# Substitutions in a minibinder against a Caudoviricetes membrane lipoprotein

A lone phenylalanine, in a loop near the target's C terminus, marks a binding site that also takes in helices and strands. The target is a membrane lipoprotein from unclassified Caudoviricetes, or possibly one domain of it, and the binder has 91 residues.

Target sequence: MLPNLQKSYPVLISSVLLGCGNPVILSESYSTEQQAVVRFLKDNIITLKILTSQQEMLGWVLKCGDGFKHTVAEVGGLSNILTPPKVSGCKVSALVHTHPRVPKGYTVDFFSEEDIKTTYRWNSYILSQENCNIRFGSKLKNRDGTLLGKLKFCK

Starting binder sequence: MFDDLLSPEERREAERTLEAALSLIDDFEREVRRRRGREPVVLEAEAAGPRMRLVYEGPGRIRAEVEAPDEILAAILANALLASAAYRLSR

The two are predicted to dock like this:
Amino acid sequence: MLPNLQKSYPVLISSVLLGCGNPVILSESYSTEQQAVVRFLKDNIITLKILTSQQEMLGWVLKCGDGFKHTVAEVGGLSNILTPPKVSGCKVSALVHTHPRVPKGYTVDFFSEEDIKTTYRWNSYILSQENCNIRFGSKLKNRDGTLLGKLKFCK
Amino acid sequence: MFDDLLSPEERREAERTLEAALSLIDDFEREVRRRRGREPVVLEAEAAGPRMRLVYEGPGRIRAEVEAPDEILAAILANALLASAAYRLSR
């Protein structure tokens, strides 16, 4: 079996209701942090559409040598404890998470207070599923961050 | 950069997979509730690529399994199926 021919062989994955402690499965390597974020979102397009308004998707980007890899998405509730993955030879580079579709009046497109704090530990990317906006934040002083664009088919 | 992540073919495959996954989750919730959570339930669905299974073995004992050529896709979809099914049954 060649390392880069995974799509040629069926893989059975089981997921159980434990939520944490899953093996860290990493993507292939990408040239930049943002490329790894884009691939994380692409790989999870189905997840985004089946999650409810009470669930958030979360993933990590790791710098491993000269490249960047993303983790498998984790799904949690609206408030989650962040447990950065520990992978030998890699360092956490960024957090990617979603804000679910929610009633008007909630923070949808912007960084929450907890999100803002997180930007001081890692680069952070949020996807608003209500408006499909992707925002980037690093050491933020307010909730705005930088609008990077929209993700088609995210809602 | 983020506008259009999927080719037309990838989009169609994703839509078929989504439809199958949502139907599986709906059917699974319905069957578990019809049996009053008293009996095991195993349901499967297959789309253009992945084969998906949801298993109920009792309260708090739900499992999702996915067979797919791509290990990352399989893991992602299995986690999503499990999270959605667990949420629906918890309400």

All structures and effects on binding described here are computed predictions, not measurements. Each variant is built on and compared with the parent, the best design so far. Residues belong to the binder unless assigned to the target.

## L5I+L73Q

L5, in the N-terminal loop, rests against target L41, K42 and L151, while L73 in helix 2 grazes target D43. With L5I+L73Q, the binder ends up with better predicted binding, and this variant becomes the parent.

I5 keeps the leucine's partners, adds target V38 and forms a backbone hydrogen bond to target K42. Q73 has no lasting contact. The pose shifts, bringing A14 onto target F153 and L77 onto target I46. Isoleucine may fit this largely nonpolar patch better, but neither substitution is tested alone.

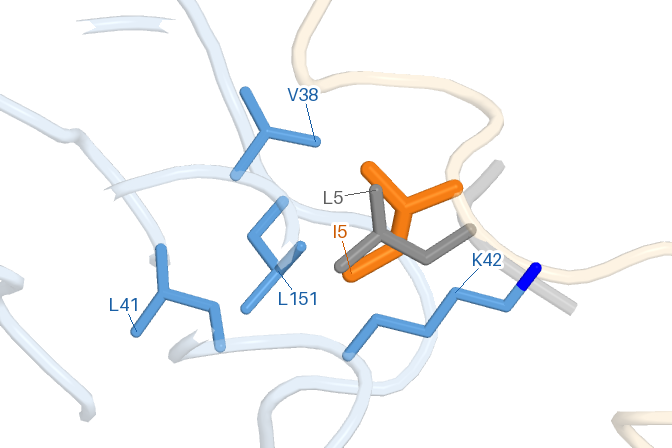
L5I beside target V38, L41, K42 and L151, with the old side chain gray, the new one orange and target residues blue. Only one of the repeated predictions is pictured each time, with dashes for its possible hydrogen bonds; a bond that most other predictions lack is treated as absent in the text.

## E10I+Y87L

E10 in helix 1 forms a salt bridge with target K42, and Y87 in helix 2 lies against target T52, Q54 and Q55. Introduced into this binder, the pair is a large predicted setback for binding.

No reliable pose emerges. Losing either the charge pair or the tyrosine's fit to a polar loop could be responsible.

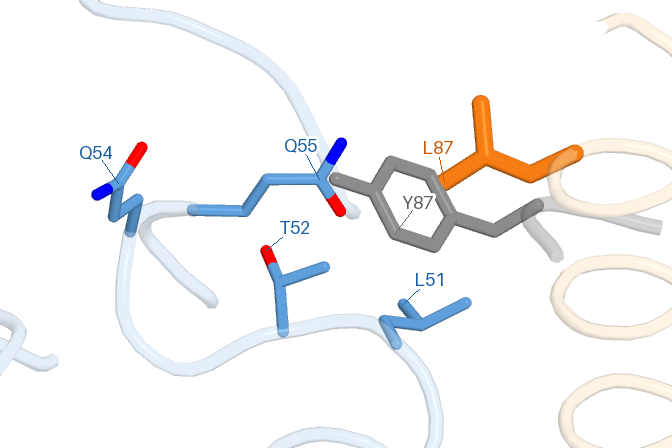
Y87L with target L51, T52, Q54 and Q55.

## G60R

G60 sits in a loop without consistent target contact. The G60R mutant should bind much as the parent does, and it is not kept.

R60 only brushes target L18, while a shifted pose brings I62 and R63 against target L18 and L17, respectively. These extra contacts bring no evident benefit.

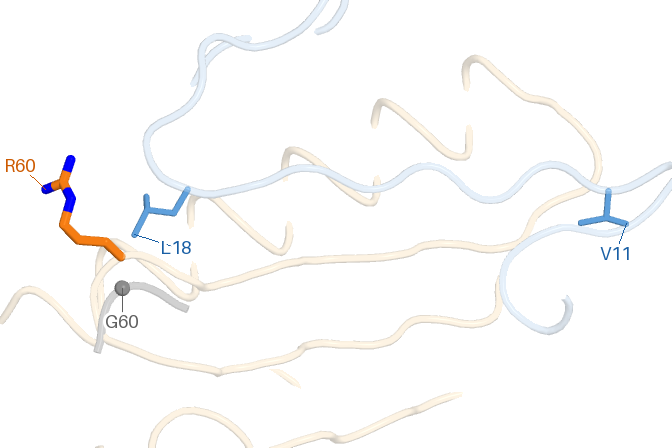
G60R with target V11 and L18.

## R11E

R11 in helix 1 leans on target F153. With R11E, the binder is predicted to bind about as well as before, so the parent stands.

E11 still meets the ring, suggesting that this contact does not depend on charge. Elsewhere, L6 gains target I45 and D3 loses its hydrogen bonds to target K150.

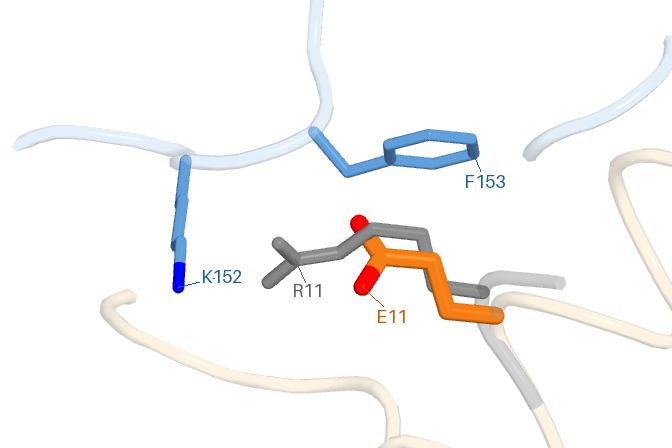
R11E with target K152 and F153.

## F2Y+L22F+E65L+A75V

F2, in the N-terminal loop, nestles among target V37, V38, L41, I134 and L148. L22 in helix 1 meets target I50, E65 in strand 3 meets target S8, and A75 in helix 2 meets target Y9. Together, the substitutions are a severe setback for computed binding.

The binder cannot be placed with confidence. A buried hydroxyl or added bulk might interfere, but the effects cannot be separated.

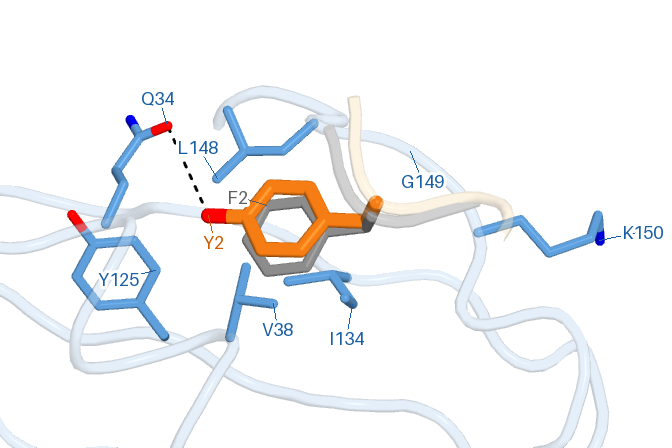
F2Y with target Q34, V38, Y125, I134 and L148.

## F2L

Here only F2 changes, within its cluster of aliphatic target side chains. The F2L mutant is expected to bind about as the parent does, and it is not retained.

L2 contacts target V38, I134, L148 and G149. A sizeable hydrophobic side chain seems sufficient, even without a ring.

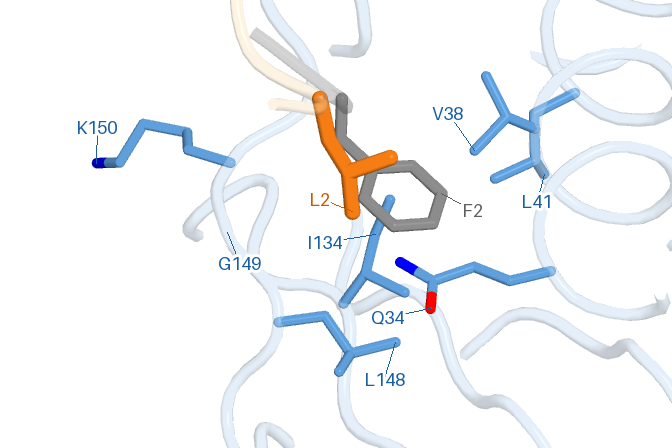
F2L with target V38, L41, I134, L148 and G149.

## F2A

The same phenylalanine, lodged against target V38, I134 and their neighbours, is now cut back to alanine. The binder ends up with far worse predicted binding.

A2 only skims target K150, and D3 loses its hydrogen bonds to that residue. M1 moves onto target I134 and L148 without making up the loss. A methyl group is probably too small to fill the space that leucine can.

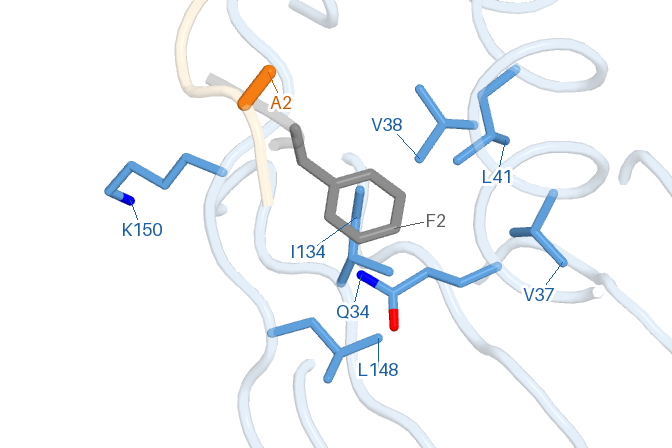
F2A with target V37, V38, L41, I134, L148 and K150.

## L82Y

L82 in helix 2 touches target V11. In this binder, L82Y is a neutral change for modelled binding and is not carried forward.

Y82 finds no stable partner. A83 gains a backbone hydrogen bond to target Q55, while L77 leaves target I46. Position 82 appears to contribute little.

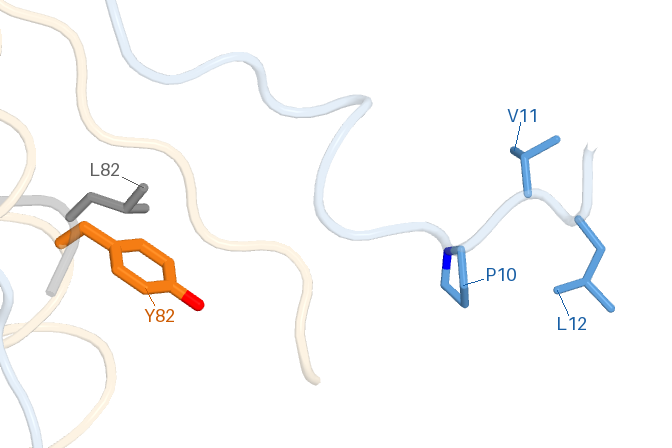
L82Y with target P10, V11 and L12.

## F2L+E10K+A68G+L77Q

F2 occupies the hydrophobic cluster, E10 pairs with target K42, loop residue A68 has no steady partner, and L77 in helix 2 covers target I46. This mutant is predicted to bind far less avidly than the parent.

Its pose is unresolved. Since F2L alone is tolerated, suspicion falls on the others or on the combination: K10 could repel target K42, and Q77 puts a polar group by a nonpolar surface.

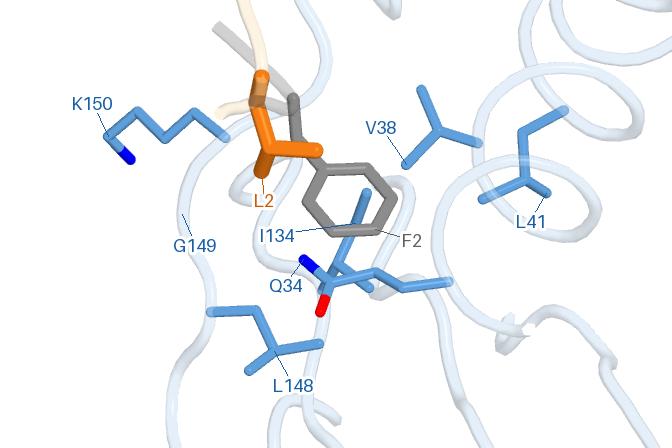
F2L with target Q34, V38, L41, I134 and L148.

## L18Q

L18 in helix 1 lies along target K49. As for L18Q, the binder ends up binding worse in the prediction.

Q18 stays on target K49 and adds hydrogen bonds to its side chain and backbone, while I5 loses target L41. The new bonds may not repay the cost of taking an amide out of water.

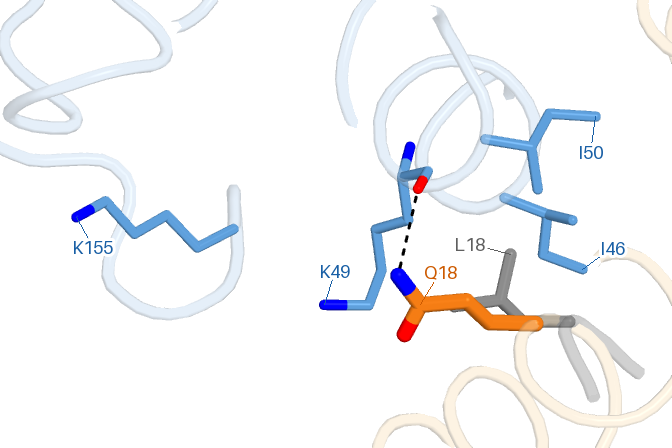
L18Q with target I46, K49, I50 and K155.

## E15R+I76R

E15 in helix 1 contacts target F153, and I76 in helix 2 sits against target D43, N44 and V72. Introducing both arginines is a major setback for predicted binding.

No dependable pose results. Arginine may be too long for the space at position 76, despite the nearby acid, although E15R could also be the cause.

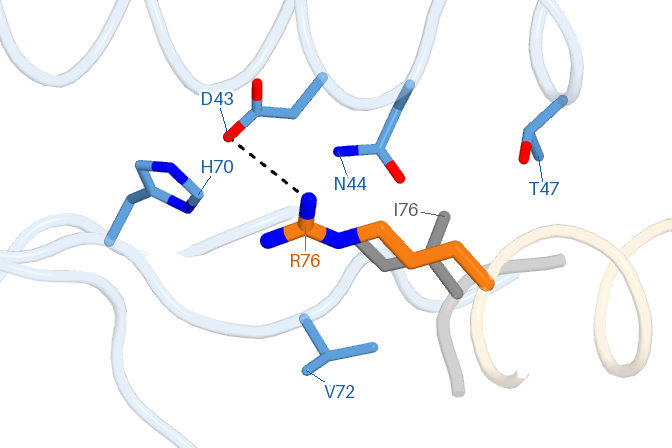
I76R with target D43, N44, T47, H70 and V72.

## A14R

A14 in helix 1 faces target F153. The A14R mutant is expected to bind much less avidly than the parent.

R14 reaches target I45 and I46 and hydrogen bonds to the backbone of target F153 and K155. However, F2 loses target V37 and L41, and D3 loses its backbone pairing with target K150. The larger side chain probably pushes the N-terminal loop out of place.

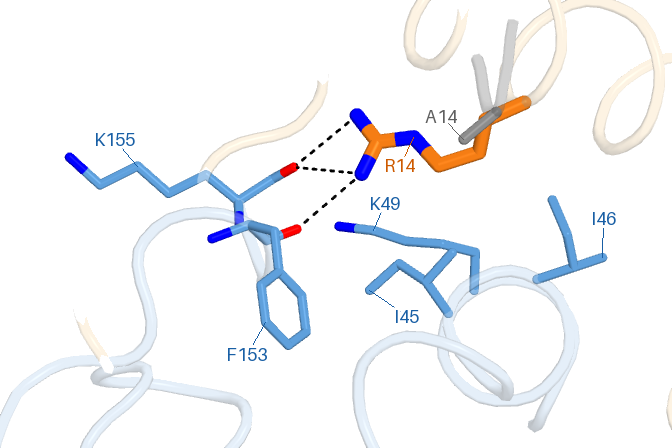
A14R with target I45, I46, K49, F153 and K155.

## A21R+E67S

A21 in helix 1 has no persistent contact, and E67 in strand 3 just reaches target K7. With both replaced, computed binding ends up far worse.

The complex has no trustworthy pose, and the parent's sparse contacts at these positions do not explain the loss.

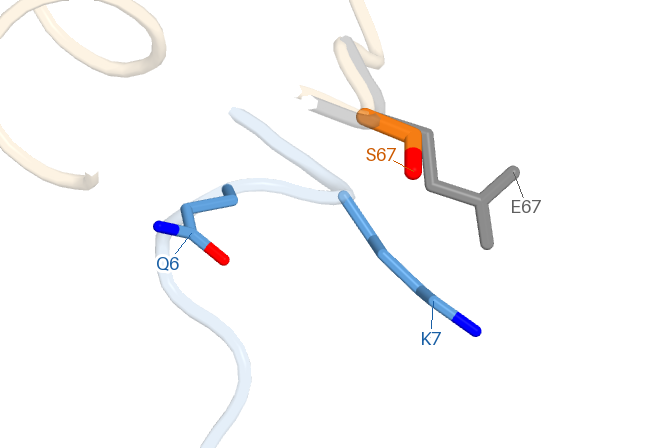
E67S with target Q6 and K7, shown with the variant laid onto the parent's pose.

## R11E+L18A+A75R+A86E

R11, L18 and A75 contact target F153, K49 and Y9, respectively, while A86 in helix 2 has no regular partner. Introduced together, the substitutions are a predicted improvement for binding, and all four pass into the new parent.

E11 and A18 keep the same partners, R75 lies across target V11 and I25, and E86 grazes target S15. The pose shifts, so that G60 and I62 hydrogen bond to target S15 while A14 and E15 leave target F153. R75's longer reach may help, but only R11E has been isolated, and it is neutral alone.

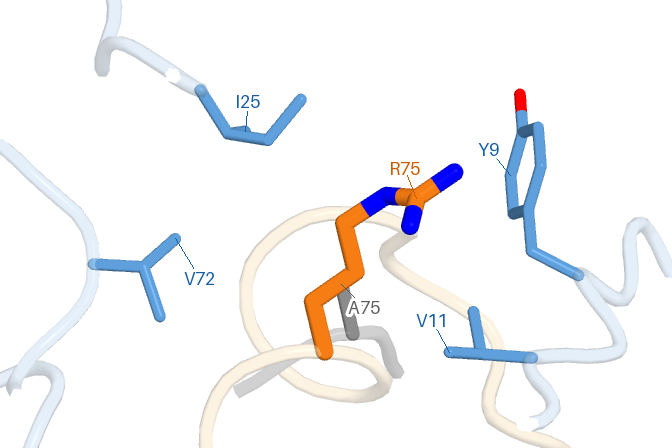
A75R with target Y9, V11, I25 and V72.

## I72L

I72 in helix 2 makes only glancing contact with target I25 and L26. The I72L mutant is predicted to bind more avidly than the parent, which it replaces.

L72 settles against target I25, S27 and V72, and E71 gains target I25, although the G60 and I62 bonds to target S15 disappear. Branching farther from the backbone likely improves the fit, and leucine also suits helices better.

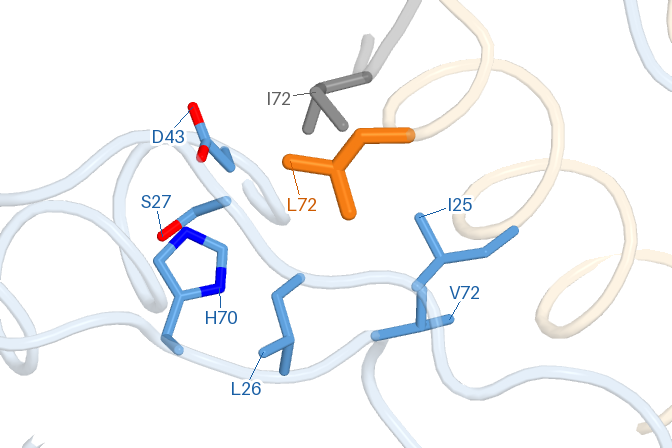
I72L with target I25, L26, S27 and V72.

## I76G

I76, one helical turn along, presses on target D43, N44 and V72. With I76G, the binder ends up with better modelled binding, and the substitution is kept.

G76 lightly touches target N44, T47, V72 and A73. Around it, L72 gains target L26, Q73 gains target D43 and L77 regains target I46. Removing bulk from this partly polar spot plausibly lets the neighbours sit closer.

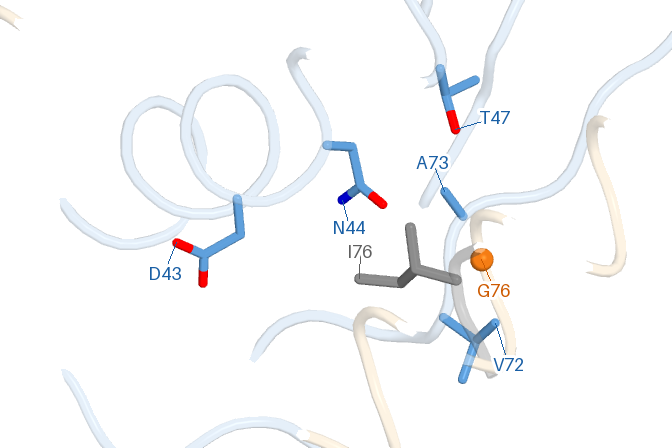
I76G with target D43, N44, T47, V72 and A73.

## E11D

In the current parent, E11 forms a salt bridge with target K49. Introduced here, E11D is neutral for predicted binding and is not adopted.

D11 preserves the bridge and touches target F153, so either acid appears to serve.

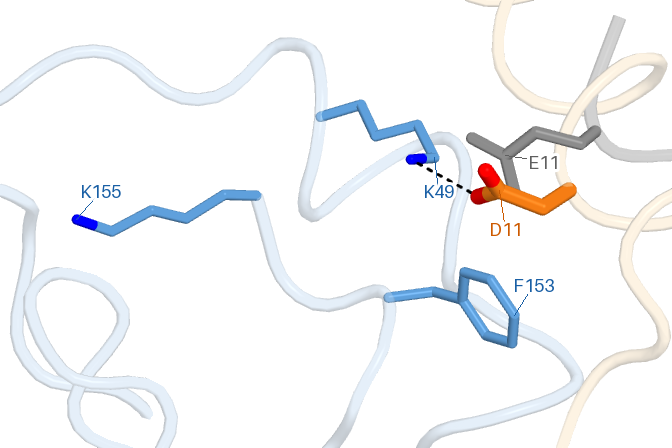
E11D with target K49, F153 and K155.

## L5I+R11E+L18A+I72L+L73Q+A75R+I76G+A86E

The best design overall is the I76G variant, which carries these eight substitutions. It is predicted to bind far better than the starting binder, and its interface is modelled with confidence.

Final binder sequence: MFDDILSPEEEREAERTAEAALSLIDDFEREVRRRRGREPVVLEAEAAGPRMRLVYEGPGRIRAEVEAPDELQARGLANALLASAEYRLSR

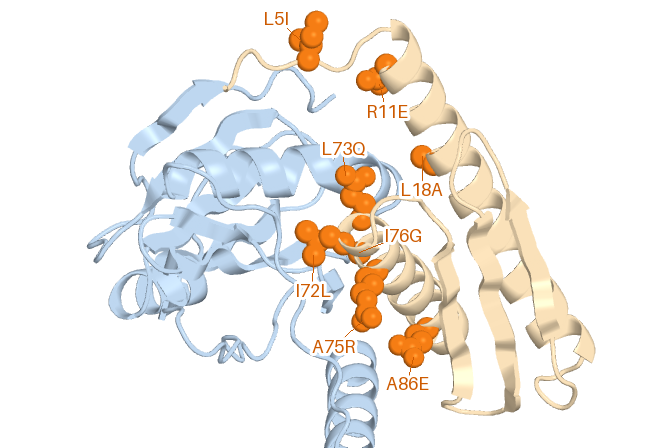
The whole final complex, with the target pale blue, the binder pale orange and the side chains that differ from the start as orange spheres.

The predictions favor an N-terminal loop anchored by a large hydrophobic residue at position 2, phenylalanine or leucine, against target V38, I134 and L148. Backbone hydrogen bonds to target K152 and F153 and a salt bridge from D4 to target K42 accompany this anchor. Helix 1 follows target I46, K49 and I50, with an acid at 11, alanines at 14 and 18, and leucine at 22. On helix 2, the predictions favor leucine at 72 and glycine at 76, with L77 and A80 covering target I46, T47 and I50, and N79 hydrogen bonding to the backbone of target A73.

The clearest things to avoid are alanine at 2, arginine at 14 and glutamine at 18, even though the last two add hydrogen bonds. Replacing E10 or Y87, or placing arginine at 21 or 76, is also suspect, but that evidence comes only from combined substitutions.